The target was an iron chaperone from Acholeplasma: MGYITSFEQYVEHTIKDEINKTKYVEFVNWIKNNFPLTLEIRWNQPMFTKDQTFIISVTAAKNHMSVAPEKYTLDYFRKSIQESRYKDSSHLFQIQFKQEINYDLLKRIIDFQIEDKKNYKKFWRES

The starting binder was a nanobody, numbered here sequentially rather than by antibody convention: QVQLVESGGGLVQAGGSLRLSCAVSGRTSSIIALGWFRQAPGKEREFVAGIIVGIGIGYVADSAKGRFTISRDNAKNSVYLQMDSLKPEDTALYYCAAEVATEDGSSGNWEDLQYWGQGTQVTVSS

Predicted complex (target, then binder):
């Protein structure tokens, strides 16, 4: 298991293609700069939190980024996610590095998650 | 309060595949992370792969990246480790482990899992 304790270490460990690296970092920075969220490393993964509750994560694979806003929020936006042509599963959707990032959709998702969890006291939604 | 029972181990030739299963029982709704670890004789236990329940993201250690896949079936309360392209150095006792949510929050670390199974042996012959 590598020493991934910072976002910079995550990026260097996970993404080798320089163009993909730049796109991923810009996307994460957009979240960091436009929302009242804290970027943390938990379980070797970058996660955005607010008031110690999980809000959203964006992780990277070779050819795509995975966006995970928890199942409840993903279900609420699933039609819009599919209309953007992003592949989705139960807990995440994928944005290929070659695809455009739908920032209007992401803003709606993140704003919803922040508001819905504003009084939440645990890290994860209870199942 | 969580019990973990591994199965699916065995003897396989190099290049072969095995699928390990972990049946999870007890307070399963409190589980926030599930992981696979392995320990070969005379070596320290090492992380192999894990899944973070709340986001469905799997993480695979570098030694197994590209060869192993972790997945979960909530309906069966089971987690799986698909092991492909097996090598003799994958020979080990494989453990399933879990982290349960506490009032104090989550550890956020694969090394702090609280509940462990007894393991299933994987032996890869050359």

The site centered on target Trp43 and Trp124, both contacted by binder Ile32 and Ile52. In CDR2, Ile55 lay against target Phe54, Ala68 and Trp124. In CDR3, Gly108 paired backbones with target Trp43, while Trp110 engaged target Met1, Trp43 and Asn44. All structures and binding effects described here were computed, and none was tested experimentally.

## Variant 1: positions 106 and 109

With proline in place of Ser106 and phenylalanine in place of Asn109, the binder ranked worse than the starting design, the initial reference. Pro106 added target Phe123 to the existing Trp43 contact, but Phe109, like the asparagine, only grazed target Trp43. Framework Phe47 lost target Met1, which may have offset the gain.

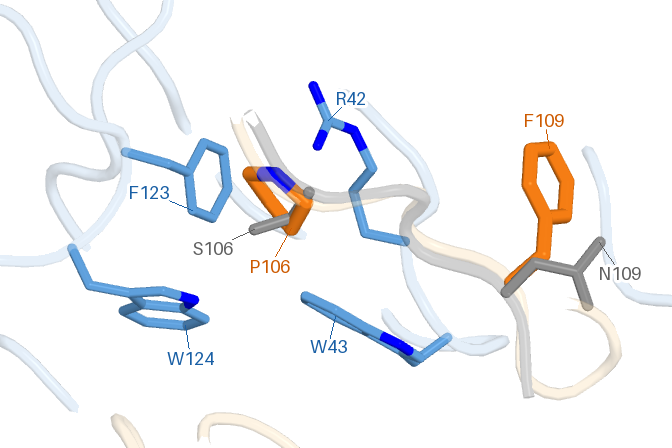
The swaps to Pro106 and Phe109, with old side chains gray, new ones orange, and target Arg42, Trp43, Phe123 and Trp124 blue. In every panel, a dashed line is a polar contact in that particular model; a bond that most other predictions lack is treated as absent in the text.

## Variant 2: positions 55 and 56

Arginine in place of Ile55 and leucine in place of Gly56 sharply decreased predicted affinity. The complex could not be modeled reliably, so any explanation is tentative, but a charged side chain probably suited the isoleucine's hydrophobic patch poorly.

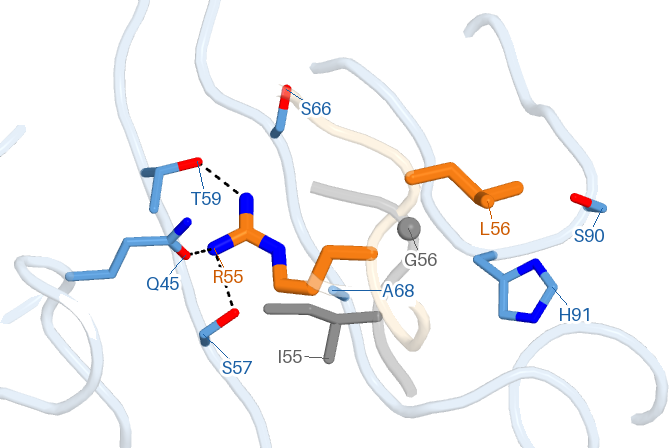
The swaps to Arg55 and Leu56, with target Gln45, Ser57, Ala68 and His91.

## Variant 3: positions 33, 59 and 106

Proline in place of Ala33, phenylalanine in place of Tyr59 and tyrosine in place of Ser106 came out behind in the prediction. Tyr106 hydrogen-bonded to target Arg42, Gln52 and Lys121, and both other swaps added packing. However, the binder shifted and its Ile32 left both target tryptophans, suggesting that the new contacts came at a price.

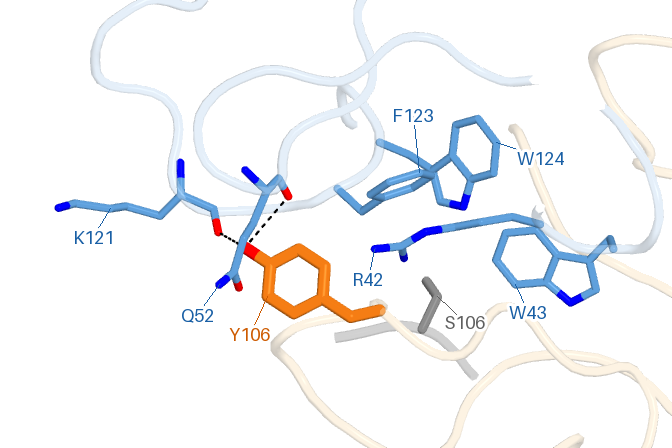
The swap to Tyr106, with target Arg42, Gln52, Lys121 and Phe123.

## Variant 4: positions 52 and 59

Asparagine in place of Ile52 and leucine in place of Tyr59 were computed to be unfavorable. Leu59 kept target Asn44 and added Met1, but Asn52 lost target Trp43, retaining only Trp124. A polar amide was probably a poorer filler between those rings than isoleucine.

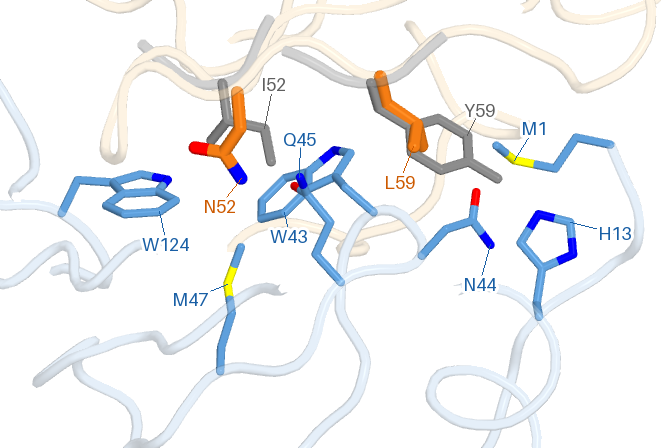
The swaps to Asn52 and Leu59, with target Met1, Trp43, Asn44 and Trp124.

## Variant 5: positions 56, 57 and 106

Proline in place of Gly56, lysine in place of Ile57 and tyrosine in place of Ser106 ranked far worse. Position 57 traded nonpolar contact with target Leu92 for a hydrogen bond to target Thr59, and binder Trp110 lost its bond to target Asn44. Pro56 and Tyr106 both gained packing, although proline may have strained CDR2.

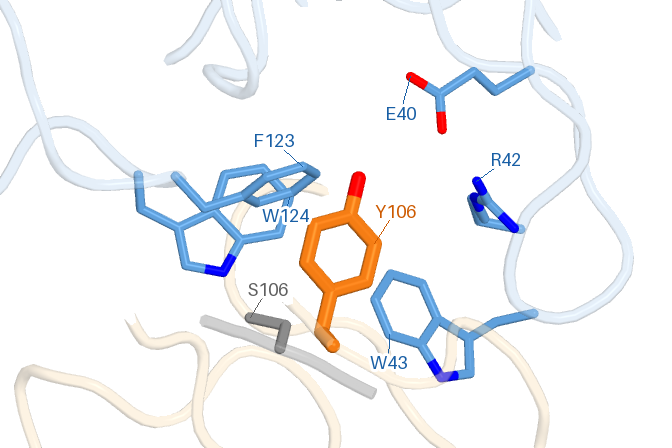
The swap to Tyr106, with target Arg42, Trp43 and Phe123.

## Variant 6: positions 29 and 54

Aspartate in place of Ser29 and asparagine in place of Gly54 left predicted affinity essentially unchanged. Asp29 only brushed the target. Asn54 settled against target Trp124 and hydrogen-bonded to Glu70 and the Arg125 backbone, perhaps merely repaying the cost of shedding water.

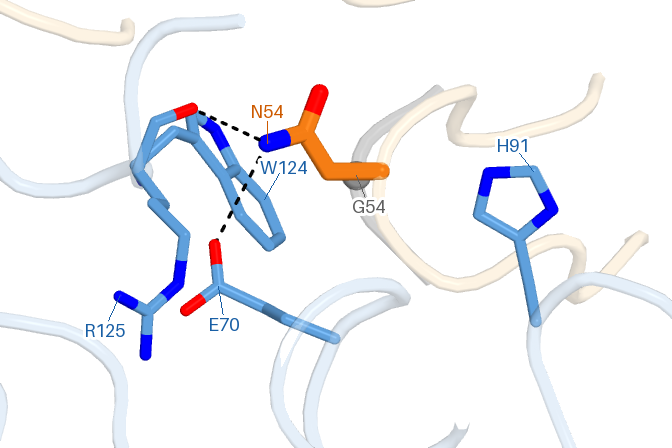
The swap to Asn54, with target Glu70, His91, Trp124 and Arg125.

## Variant 7: positions 54 and 55

Tyrosine in place of Gly54 and leucine in place of Ile55 were expected to hurt. Tyr54 met target Trp124 and Leu55 added target Met47, but the binder lost contacts elsewhere: Phe47 with target Met1, Ile57 with target Leu92, and Trp110's bond to target Asn44. Reshaping CDR2 apparently disturbed the wider fit.

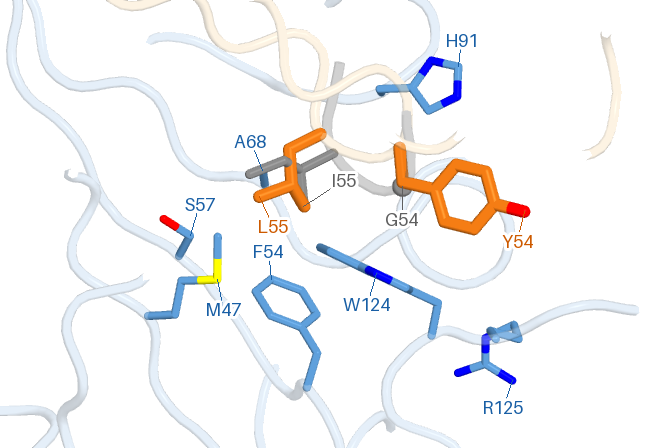
The swaps to Tyr54 and Leu55, with target Met47, Phe54, Ala68 and Trp124.

## Variant 8: positions 54 and 105

Arginine in place of Gly54 and lysine in place of Gly105 increased predicted affinity, and this variant became the reference. Where glycine had scarcely reached the target, Arg54 lay against its Trp124 and hydrogen-bonded to its Arg125 backbone. Lys105 had no lasting partner, but nearby binder Glu103 gained a salt bridge to target Lys122, so either swap could have contributed.

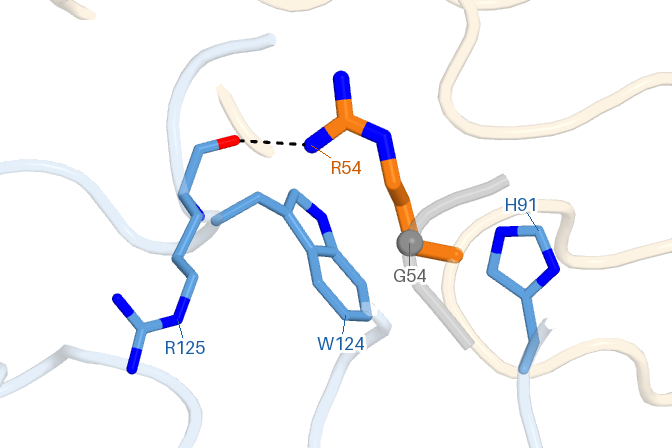
The swap to Arg54, with target His91, Trp124 and Arg125.

## Variant 9: positions 32 and 106

Alanine in place of Ile32 and proline in place of Ser106 came out ahead in the prediction, and both were kept. Ala32 released target Trp43 while Pro106 picked it up. The salt bridge disappeared, but binder Thr102 and Asp104 gained backbone hydrogen bonds to target Lys122 and Phe123, respectively. Since Pro106 also appeared in the unfavorable first variant, its value may have depended on the surrounding residues.

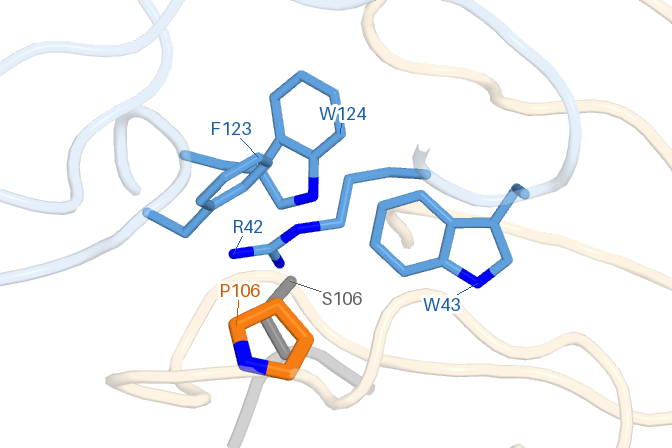
The swap to Pro106, with target Arg42, Trp43, Phe123 and Trp124.

## Variant 10: positions 54, 106 and 109

Leucine in place of Arg54, aspartate in place of Pro106 and methionine in place of Asn109 were computed to be strongly unfavorable. Leu54 lacked the bond to target Arg125, Asp106 gave up target Trp43 and Phe123, and binder Asp104 lost its backbone pairing. A carboxylate beside aromatic rings was a plausible liability.

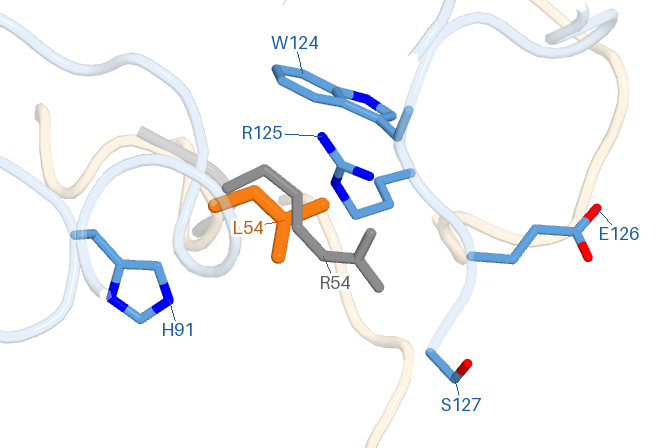
The swap to Leu54, with target His91, Trp124 and Arg125.

## Variant 11: positions 102 and 109

Serine in place of Thr102 and lysine in place of Asn109 ranked about level with the reference, which stayed. Ser102 preserved the bond to target Lys122, as expected for a backbone interaction, and position 109 still only skimmed target Trp43.

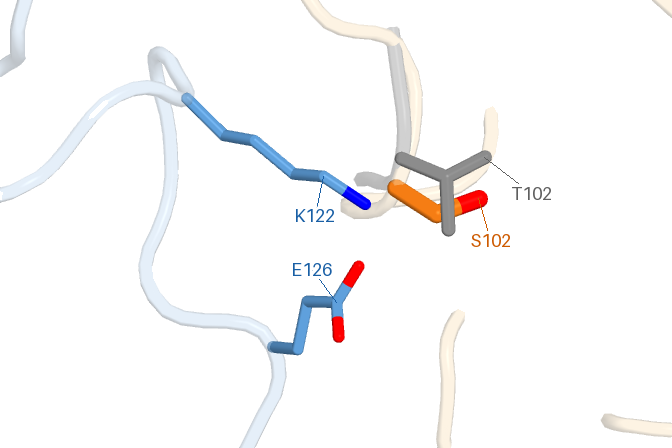
The swap to Ser102, with target Lys122 and Glu126.

## Variant 12: positions 54 and 100

Proline in place of Arg54 and threonine in place of Val100 were computed to be roughly neutral and were not kept. Position 100 had no stable partner either way. Pro54 stayed against target Trp124 without bonding to Arg125, suggesting that this hydrogen bond was dispensable.

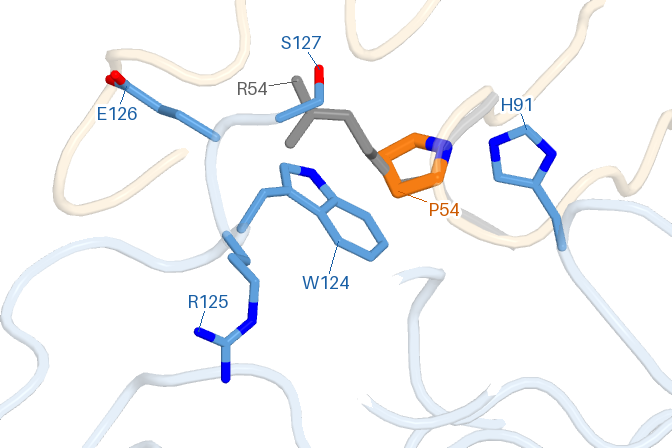
The swap to Pro54, with target His91, Trp124 and Arg125.

## Variant 13: positions 33, 58 and 109

Valine in place of Ala33, threonine in place of Gly58 and lysine in place of Asn109 ranked better, giving a new reference. Val33 reached target Trp43, which alanine had not held, whereas Thr58 and Lys109 had little or no contact. Extra hydrophobic cover for the ring was a likely reason, although valine was never tried alone.

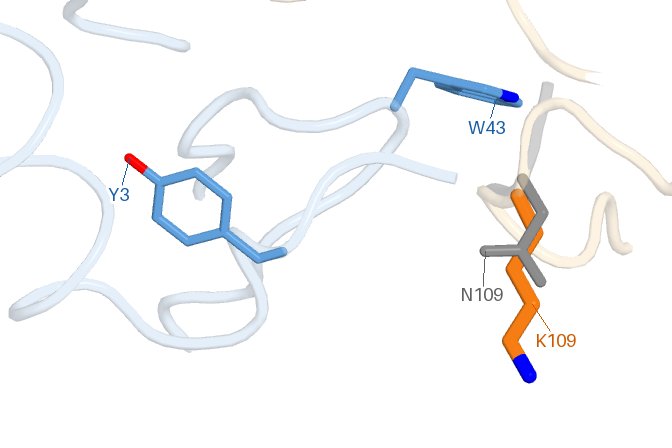
The swap to Lys109, with target Tyr3 and Trp43.

## Variant 14: positions 56 and 57

With leucine in place of Gly56 and phenylalanine in place of Ile57, predicted affinity decreased. Leu56 gained packing against target His91 and Leu92, while Phe57 kept target Gln45 and Thr59 but lost Leu92. The loop may have needed glycine's flexibility or isoleucine's compact shape.

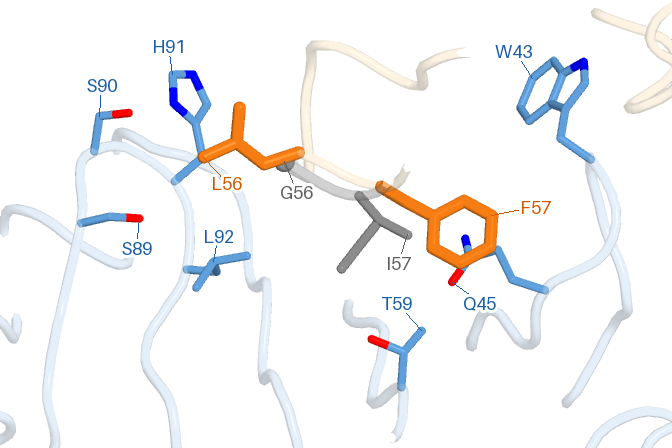
The swaps to Leu56 and Phe57, with target Gln45, Thr59, His91 and Leu92.

## Variant 15: positions 103 and 111

Aspartate in place of Glu103 and proline in place of Glu111 made little predicted difference, so the reference stood. Asp103 remained peripheral. Pro111 met target Tyr3, and hydrogen bonds around target Trp43 and Asn44 were rearranged without evident net benefit.

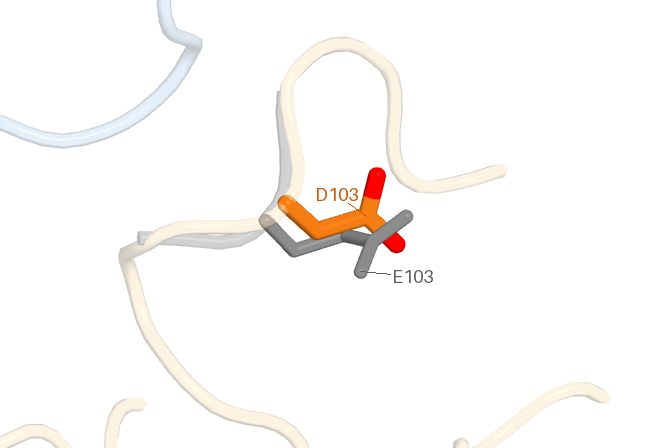
The swap to Asp103, with no target residue near enough to be drawn.

## Variant 16: positions 59, 108 and 110

Phenylalanine in place of Tyr59, glutamate in place of Gly108 and glycine in place of Trp110 were expected to hurt severely. Position 110 lost its packing against target Met1 and Trp43 and its bond to Asn44, while Phe59 left target Ile4 and Asn44 for Trp43. Glu108 gained a salt bridge to target Arg42, but losing the large indole probably outweighed it.

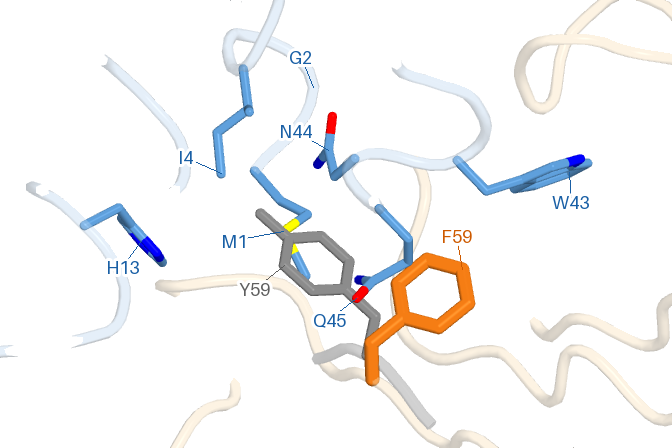
The swap to Phe59, with target Ile4, His13, Trp43 and Asn44.

## The final design and what the predictions favored

Variant 13 was the best overall and ranked far better than the start: QVQLVESGGGLVQAGGSLRLSCAVSGRTSSIAVLGWFRQAPGKEREFVAGIIVRIGITYVADSAKGRFTISRDNAKNSVYLQMDSLKPEDTALYYCAAEVATEDKPSGKWEDLQYWGQGTQVTVSS

It carried Ala32, Val33, Arg54, Thr58, Lys105, Pro106 and Lys109.

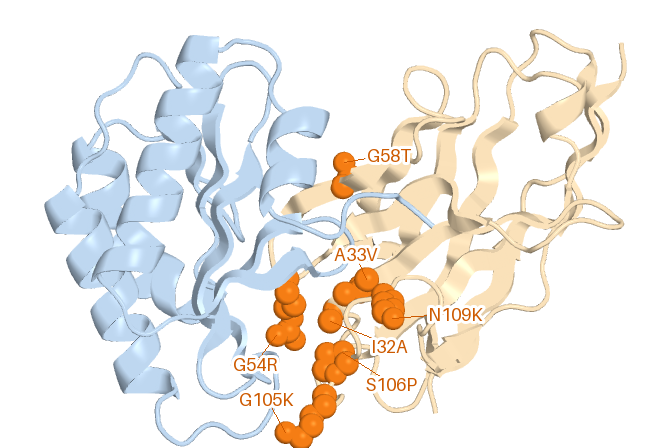
The final complex, with the target pale blue, the binder pale orange and side chains changed from the start as orange spheres.

The predictions favored compact nonpolar side chains around the target's aromatic rings: binder Ala32, Val33 and Ile52 at target Trp43 and Trp124, and binder Pro106 at target Trp43 and Phe123. Binder Ile55 and Ile57 covered the adjoining strands and target Leu92, while position 54 accepted arginine or proline against target Trp124. Binder Tyr59 and Trp110 supplied large aromatics by the target's N-terminus and Asn44, and binder Asp104 and Gly108 supplied backbone pairing.

Variants fared worse in the predictions when they put polar or charged residues at binder positions 52, 55 or 57, put tyrosine or aspartate at 106, or replaced Gly56, Tyr59 or Trp110. Because swaps always came in groups, these preferences remain inferences. Overall, the predictions favored preserving the hydrophobic fit and backbone pairing over adding polar contacts at their expense.